# Minibinder design review: a UPF0033 domain-containing protein

The target is a UPF0033 domain-containing protein from Pseudomonadota.

Target sequence: MKQAADLVLDATGLDCPMPLLKARQALASLAEGQYLYVICTDPGSWRDFESFAAHTAHQLAGRRQEGDTWYYVLIKGC

Starting minibinder: MSKIDKKLLKIVYKYFPKYIDKGYPYEVIPYGDRYIIIFFEGKKYEYLFFFRIKNGKLRIVFIKYDLKTNNFEEIYDSKKSKLKIKLN

In silico complex, binder last:
Amino acid sequence: MKQAADLVLDATGLDCPMPLLKARQALASLAEGQYLYVICTDPGSWRDFESFAAHTAHQLAGRRQEGDTWYYVLIKGC
Amino acid sequence: MSKIDKKLLKIVYKYFPKYIDKGYPYEVIPYGDRYIIIFFEGKKYEYLFFFRIKNGKLRIVFIKYDLKTNNFEEIYDSKKSKLKIKLN
């Protein structure tokens, strides 16, 4: 997933809402259909990215937790 | 525009007029009980407001983003500030 992403956002060490705000800025730099890979350490990111994708044109293509690290794949919508 | 969107904009204009001109274009991104409002100052700055409304309480974080330097500057965080802002 990380190697296939068009952009990687390292949001580790950041607390809500900073990962989401940075991800929004990163998505703005992408063309429709491009992939953003996000790395977080804030557990609140799990619901933040789910809710964000559900209410925008962007897609949450995948998410996972590994220890204290959370990973997200977002696809730029219109 | 929803009733809550209008209330949040009024809060921005009331409490942050030093940063936000009413003529600035903006985008509202609602997602559940949370909102992002972004004001655009040309190609220089974005003013990012995060709102969360839960059990009548309002969480606010205001970040200034510098497009040239990619710098995010925290201006206000309701958890840290002596100034408390209410929804009503």
């Amino acid at each position: 997933m990380k190697q296939a992403a068009d952009l990687v956002l390292d949001a580790t060490g950041l607390d809500c809402p900073m990962p989401l705000l940075k991800a929004r800025q990163a998505l703005a730099s992408l063309a429709e259909g491009q992939y953003l890979y996000v790395i977080c350490t804030d557990p609140g990111s799990w619901r933040d990215f789910e809710s964000f994708a559900a209410h925008t044109a962007h897609q949450l293509a995948g998410r996972r937790q590994e220890g204290d690290t959370w990973y997200y794949v977002l696809i730029k919508g219109c | 525009m929803s009733k809550i969107d209008k209330k949040l904009l009024k809060i921005v204009y009331k409490y942050f007029p030093k940063y936000i001109d009413k003529g600035y274009p903006y985008e509202v991104i609602p997602y559940g009980d949370r909102y992002i409002i972004i004001f655009f100052e040309g190609k220089k700055y974005e003013y990012l407001f995060f709102f969360r409304i839960k059990n009548g309480k309002l969480r606010i974080v205001f970040i200034k983003y510098d497009l040239k330097t990619n710098n995010f500057e925290e201006i206000y965080d309701s958890k840290k500030s002596k100034l408390k802002i209410k929804l009503n």

All structures and binding effects described here are computed predictions, with no experimental measurement behind them.

## The strands facing target Pro17 to Gln25

Round 1 makes the binder mutations V61I and F72V. Val61, on strand 4, touches target Pro17, while Phe72, on strand 5, rests against target Met18, Lys22 and Gln25. The variant is expected to be a much weaker binder, and the starting design remains the current lead. No reliable placement on the target emerges. Valine may be too small to replace the ring, though V61I could also contribute.

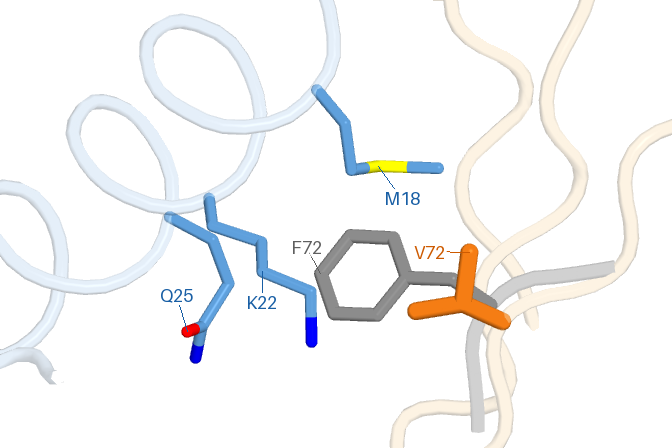
F72V overlaid on the earlier pose by target Met18, Lys22 and Gln25, with the old side chain gray, the new one orange and target residues blue. The close-ups each come from a single predicted structure, whose polar contacts are dashed; a bond that most other predictions lack is treated as absent in the text.

Round 2 pairs Y65F, at a strand 4 tyrosine touching target Gln25, with F72K, at the ring lying against target Met18, Lys22 and Gln25. The pair is predicted to destabilize the complex severely and is dropped. The binding arrangement is again uncertain. A positive charge near target Lys22 is plausibly a poor substitute for a flat, nonpolar surface.

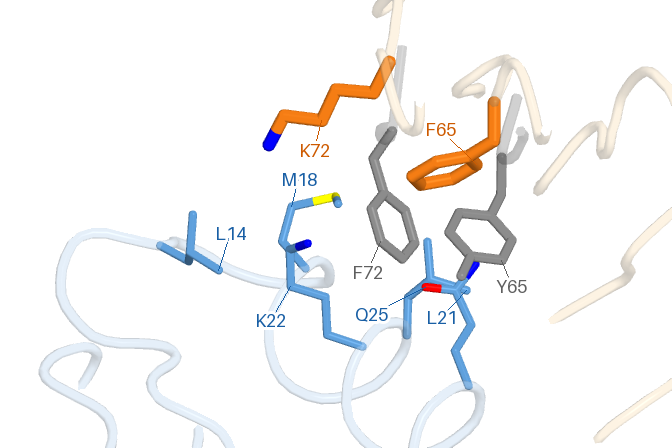
F72K and Y65F with target Leu14, Met18, Leu21, Lys22 and Gln25.

Round 3 tries R34Q and F50G. On binder strand 2, Arg34 forms a salt bridge with target Asp48; on strand 3, Phe50 covers target Cys16 and Pro17. Expected affinity is about the same, and the lead stands. Gln34 hydrogen-bonds to target Asp48, while Gly50 only grazes the target. Binder Val61 gains target Met18 and Leu21, and binder Lys79 pairs with target Asp15, perhaps offsetting the missing ring.

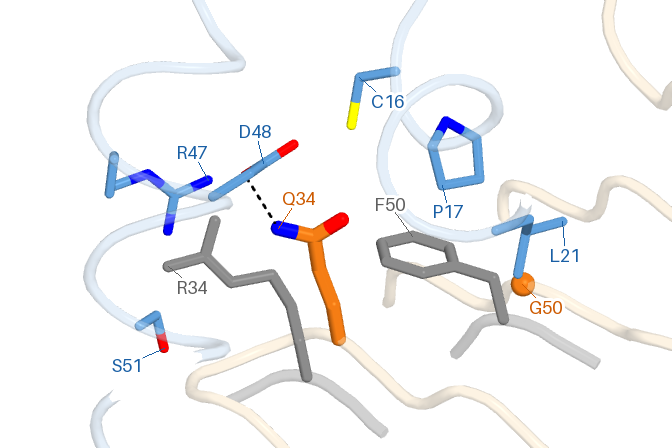
R34Q and F50G with target Cys16, Pro17, Leu21 and Asp48.

Round 4 combines I38E, at a strand 2 residue resting on target Arg24, with Y65F, beside target Gln25. Predicted stability is essentially unchanged, and neither is kept. The binder shifts, leaving Glu38 without a steady partner and Phe65 against target Arg24. The tyrosine hydroxyl seems dispensable, which makes F72K the likelier problem in round 2.

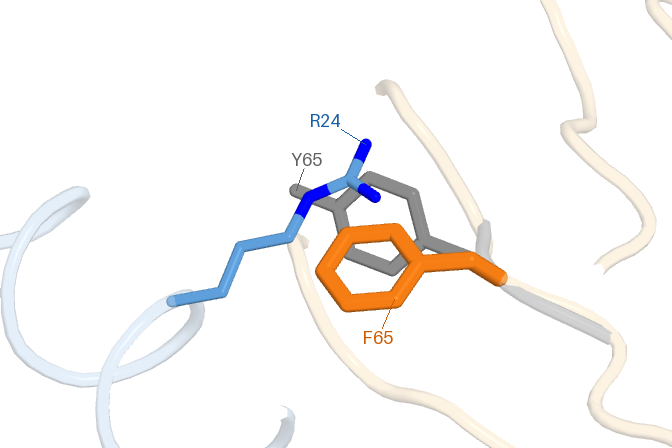
Y65F beside target Arg24, with the old binder overlaid on the new pose.

Round 5 introduces P30S and Y65W. Pro30, on binder strand 1, brushes target His55, and Tyr65 touches target Gln25. This variant is expected to be a much stronger binder and becomes the current lead, carrying both mutations forward. Ser30 has no lasting target contact, but Trp65 spans target Leu21, Arg24 and Gln25.

The binder also repositions. Its Ile29 meets target His55, and its Tyr31 leaves target Leu20 and His55 to lie against target Arg47 and hydrogen-bond to Asp48. The broad indole probably helps by covering both a leucine and the carbon stems of polar side chains on the target helix, although removing a proline from a strand could matter too.

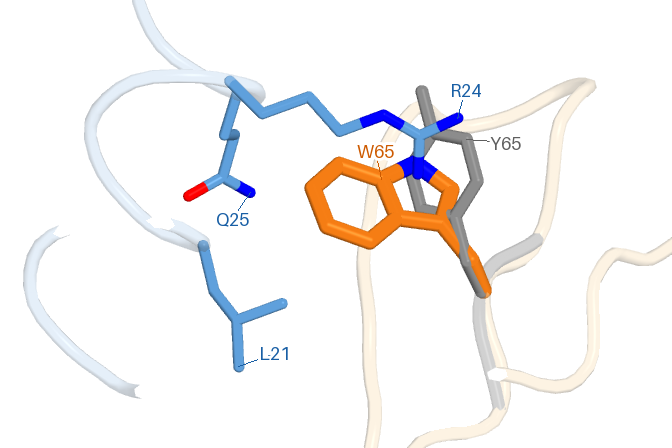
Y65W with target Leu21, Arg24 and Gln25, the old binder overlaid on the new pose.

## Around target Asp48, Arg24 and Met18

Round 6 makes Y31F and E46K. Binder Tyr31 contacts target Arg47, Asp48 and Ser51, hydrogen-bonding to the aspartate, and Glu46, on strand 3, forms a salt bridge with target Arg24. The mutations are expected to reduce affinity sharply and are discarded. No dependable complex is modelled. Phenylalanine lacks the hydroxyl, and lysine would face a like charge, so either could be responsible.

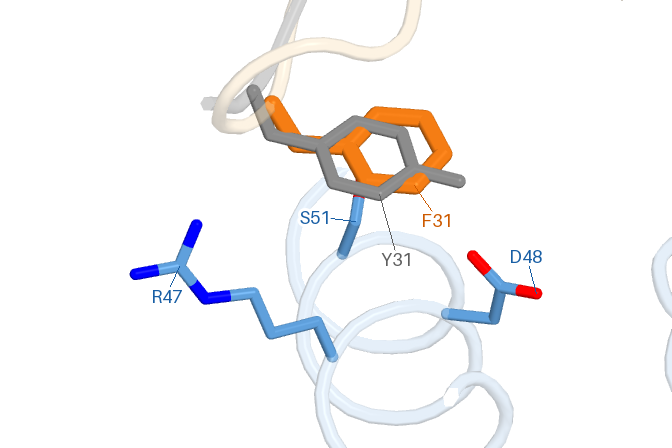
Y31F overlaid on the earlier pose, with target Arg47, Asp48 and Ser51.

In round 7, R34N and E46W replace the binder's salt-bridge partners for target Asp48 and Arg24, respectively. The result is expected to be a far weaker binder than the current lead, and its position on the target is unresolved. Both replacements are neutral, so losing the two charge pairs together is a reasonable explanation.

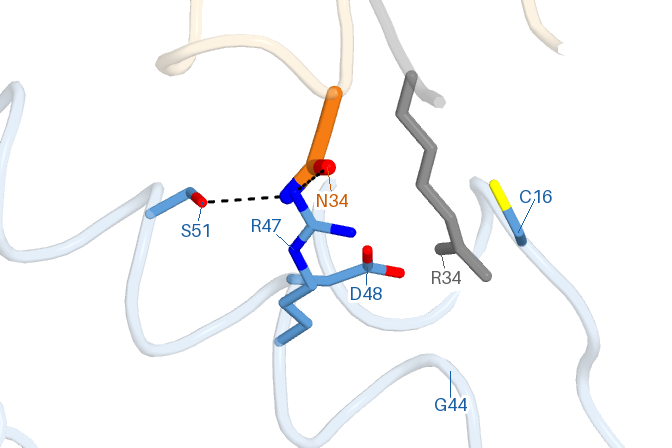
R34N with target Cys16, Gly44, Arg47, Asp48 and Ser51.

Round 8 changes strand 5 with F72W and E74I. In the lead, Phe72 lies against target Met18, Leu21 and Gln25, while Glu74 just reaches target Met18. The pair is predicted to destabilize the complex greatly and is not retained. Trp72 meets target Leu14, Met18 and Lys22, Ile74 has no steady contact, and the binder slides, breaking Tyr31's hydrogen bond to target Asp48. That rearrangement may be the cost, but its trigger is not isolated.

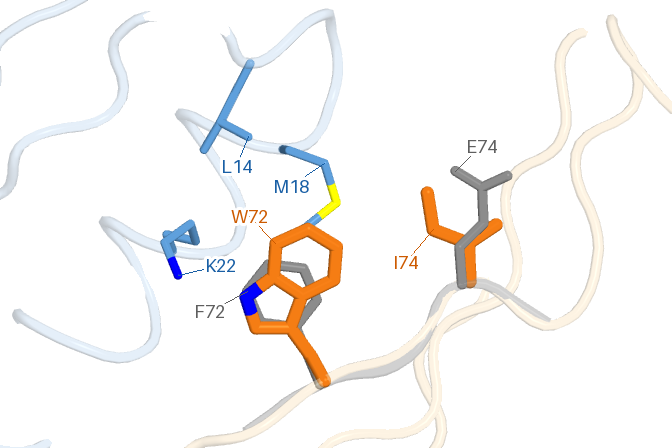
F72W and E74I with target Leu14, Met18 and Lys22, the old binder overlaid on the new pose.

## The binder's loops and neighboring strands

Round 9 alters two loop residues through G32Q and K79H. Gly32 skims target Arg47, and Lys79 forms a salt bridge with target Asp15. A weaker binder is expected, so the lead stays. Gln32 hydrogen-bonds to target Arg47 and binder Asp33 pairs with that arginine, but His79 has no stable partner and binder Tyr31 trades target Asp48 for Glu50. The lost interactions apparently outweigh the new ones.

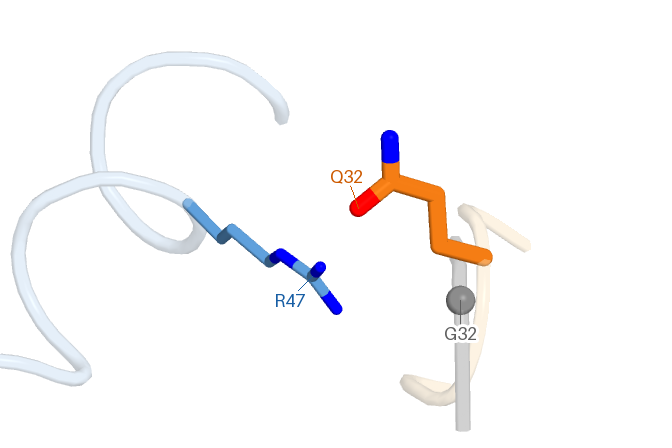
G32Q beside target Arg47.

Round 10 applies W65E and F72I to two rings that share target Leu21 and Gln25, with Trp65 also touching target Arg24 and Phe72 target Met18. These mutations are expected to reduce affinity greatly and are set aside. In a shifted pose, Glu65 hydrogen-bonds to target Gln25 and Ile72 touches target Met18 and Lys22. Neither covers target Leu21, suggesting that a polar bond cannot replace the lost nonpolar surface.

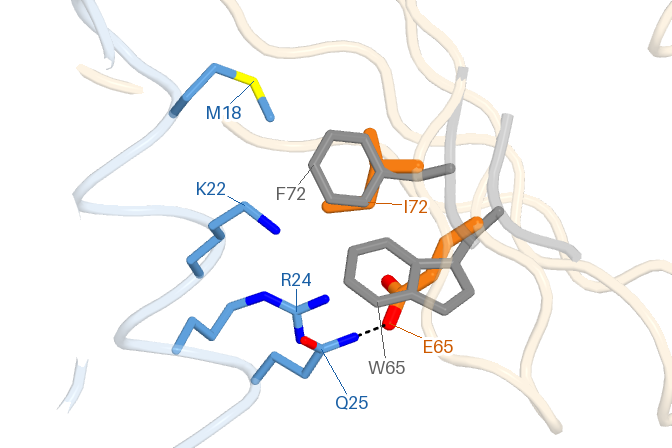
F72I and W65E with target Met18, Lys22, Arg24 and Gln25, the old binder overlaid on the new pose.

Round 11 brings G32D and I38T. Gly32 makes only glancing contact with target Arg47, and Ile38 has no steady partner in the lead's pose. Together the mutations are predicted to stabilize the complex, and both enter the current lead. Asp32 lies against target Arg47 and forms a salt bridge, while Thr38 still has no lasting contact. Binder Asn70 also moves from target Gln25 to Ala28. The added charge pair is the most visible explanation, though I38T may contribute.

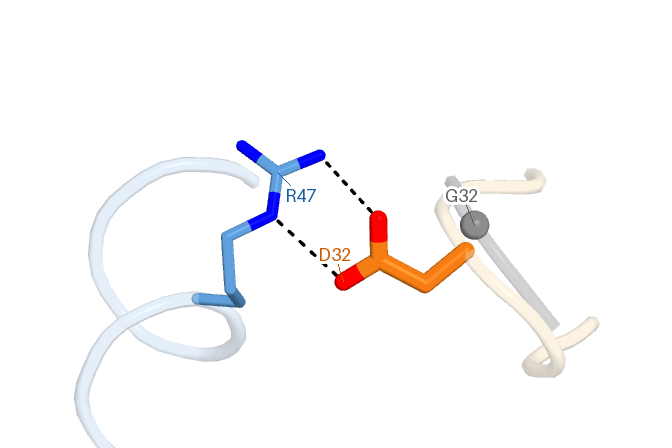
G32D beside target Arg47.

Round 12 tests L48I, at a strand 3 residue grazing target Arg24, with F72W, at the ring on target Met18, Leu21 and Gln25. The variant is expected to bind about as well as the lead and is not adopted. Ile48 remains marginal, and Trp72 covers target Leu21, Lys22 and Gln25. A larger aromatic can apparently fit, so the loss in round 8 may reflect E74I or the different background.

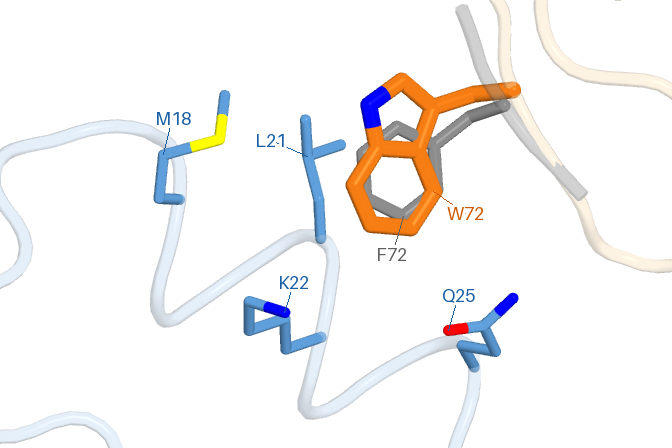
F72W with target Met18, Leu21, Lys22 and Gln25.

## Along the target helices, from Met18 to His55

Round 13 consists of I29T and E46I. Binder Ile29 leans on target His55, and Glu46 pairs with target Arg24. The changes are predicted to destabilize the complex heavily, leaving the lead in place. Thr29 still reaches target His55, but Ile46 hardly meets target Arg24, and binder Lys79 loses its bridge to target Asp15. As in rounds 6 and 7, removing Glu46's negative charge is a likely cause.

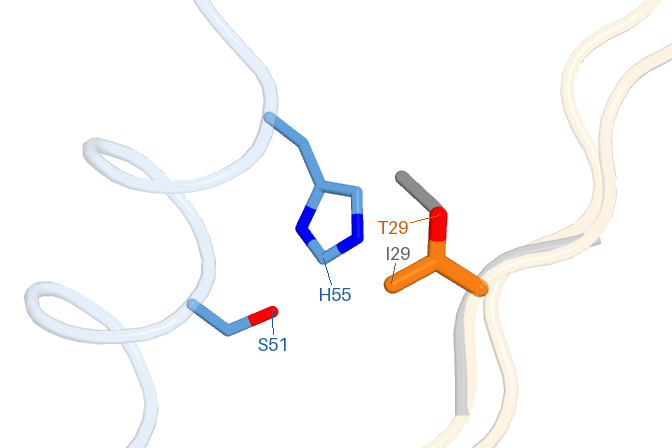
I29T with target Ser51 and His55.

Round 14 makes D32K, at the partner of target Arg47, and W65Y, at the ring spanning target Leu21, Arg24 and Gln25. The pair is expected to reduce affinity and is not carried forward. Lys32 still touches target Arg47 without a salt bridge, and Tyr65 retains only target Arg24. Charge repulsion and narrower ring coverage could each play a part.

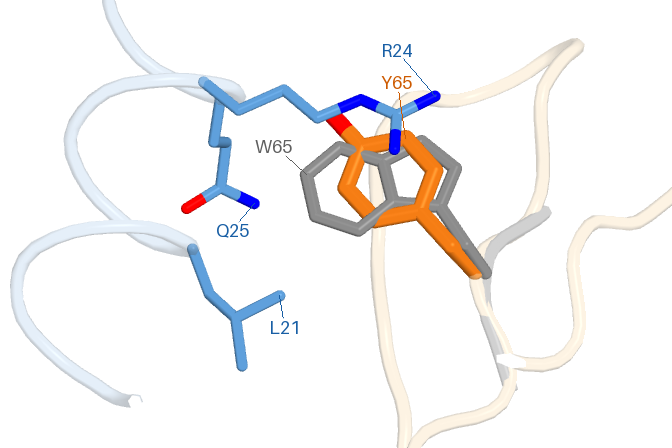
W65Y with target Leu21, Arg24 and Gln25.

Round 15 enlarges two nonpolar side chains with V61M and L67F. Val61 contacts target Pro17, and Leu67, in a binder loop, brushes target Arg24. This design is expected to be a weaker binder, and the lead is kept. Met61 reaches target Pro17 and Met18, while Phe67 stays peripheral. The contacts do not explain the decline.

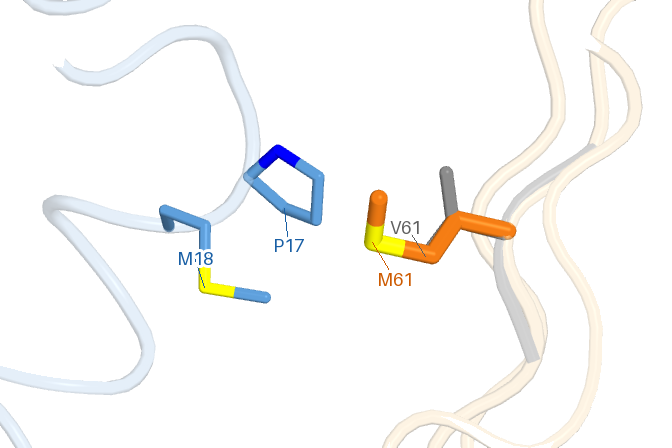
V61M with target Pro17 and Met18.

Round 16 joins R34K, at the salt bridge to target Asp48, with F72I, at the contact with target Met18, Leu21 and Gln25. A large reduction in affinity is expected, and both are dropped. Lys34 keeps the bridge and adds target Cys16. Ile72 keeps target Leu21 and Gln25 but not Met18, and binder Phe50 and Trp65 both lose target Leu21. Since the charge pair survives, disturbed packing around that leucine seems the likelier cause.

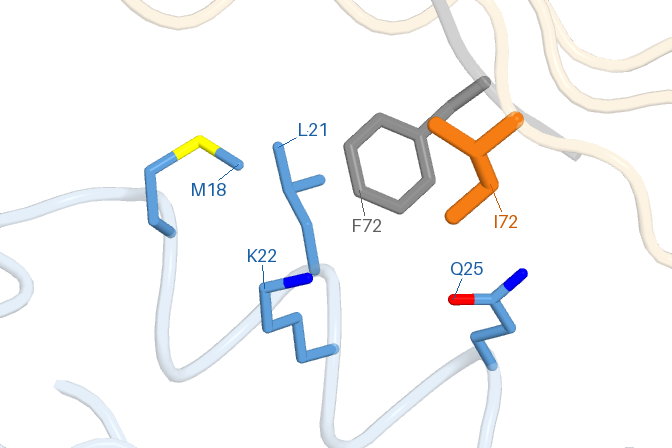
F72I with target Met18, Leu21, Lys22 and Gln25.

In round 17, the mutations are E46K and W65G. Glu46 pairs with target Arg24, and Trp65 lies across that arginine and target Leu21 and Gln25. They are predicted to destabilize the complex severely, so the lead holds. The binder cannot be placed with confidence, plausibly because target Arg24 loses both its opposite charge and its aromatic cover. Glycine may also loosen the strand.

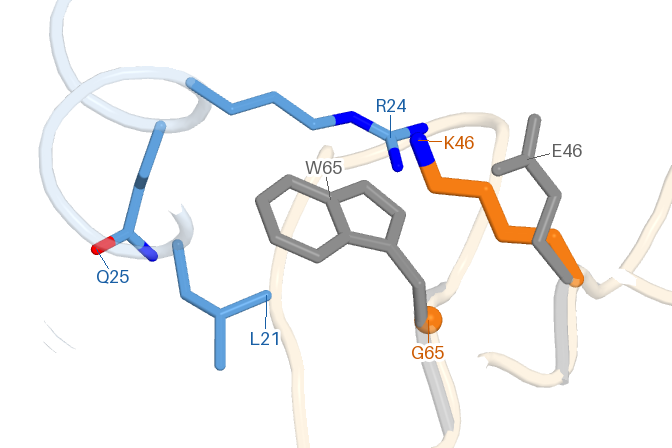
W65G and E46K overlaid on the earlier pose, with target Leu21, Arg24 and Gln25.

Round 18 combines Y31F and F72L. Tyr31 hydrogen-bonds to target Asp48 and touches target Arg47 and Ser51, while Phe72 sits on target Met18, Leu21 and Gln25. The variant is expected to be a much weaker binder and is not kept. The binder shifts: Phe31 settles among target Leu20, Ser51, Phe52 and His55, Leu72 retains only target Gln25, and Trp65 loses target Leu21 and Arg24. The hydroxyl at 31 and the ring at 72 may both help hold the lead's orientation.

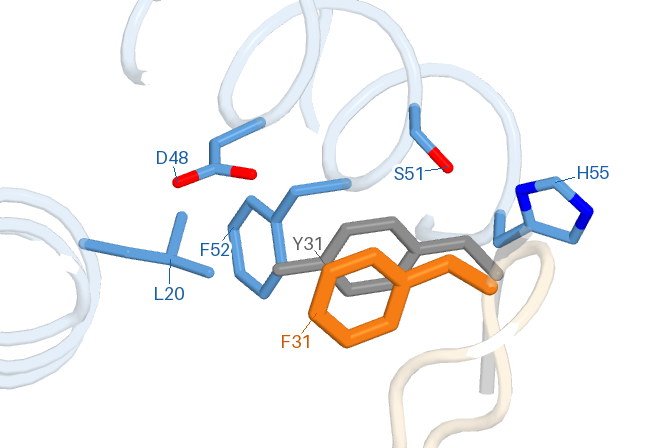
Y31F with target Leu20, Asp48, Ser51, Phe52 and His55, the old binder overlaid on the new pose.

## The whole interface

The best design overall is the lead from round 11. It carries P30S, G32D, I38T and Y65W and is expected to be a much stronger binder than the start, with a confidently modelled interface.

Final sequence: MSKIDKKLLKIVYKYFPKYIDKGYPYEVISYDDRYIITFFEGKKYEYLFFFRIKNGKLRIVFIKWDLKTNNFEEIYDSKKSKLKIKLN

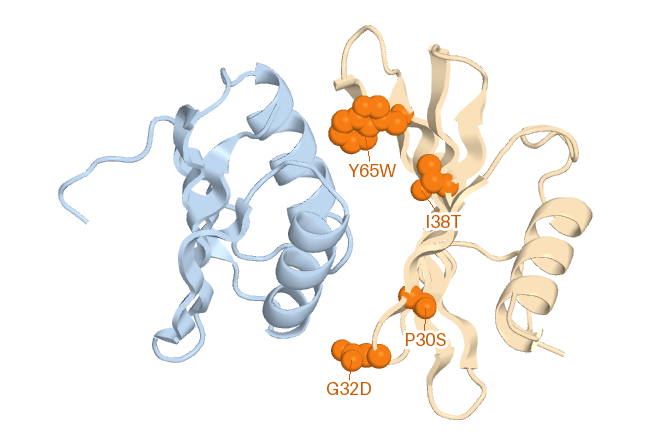
The final complex, with the target pale blue, the binder pale orange and side chains that differ from the start as orange spheres.

Every round changes two residues, so preferences at single positions are inferences. The predictions favor broad aromatic coverage of target Met18, Leu21, Arg24 and Gln25, supplied by tryptophan at binder position 65 and phenylalanine at 72, where tryptophan is tolerated in one pairing. Binder Phe50, Val61 and Ile63 add nonpolar contact around target Pro17 and Leu21, although Phe50 appears dispensable in the starting design. Binder Ile29 rests on target His55.

Around this patch, the predictions favor complementary charges: binder Glu46 for target Arg24, binder Asp32 for target Arg47, and binder Lys79 for target Asp15. Target Asp48 takes a hydrogen bond from binder Tyr31 and a salt bridge from binder Arg34, for which glutamine seems an adequate stand-in in the starting design.

The changes to avoid, on these predictions, are a nonaromatic residue at binder position 72, a smaller replacement for Trp65, loss of the acid at 46 or the hydroxyl at 31, and a positive charge at 32. Extra bulk at 61 and 67 together also lowers expected affinity. The favored binder keeps both rings against the target helix and meets the surrounding charges with their opposites.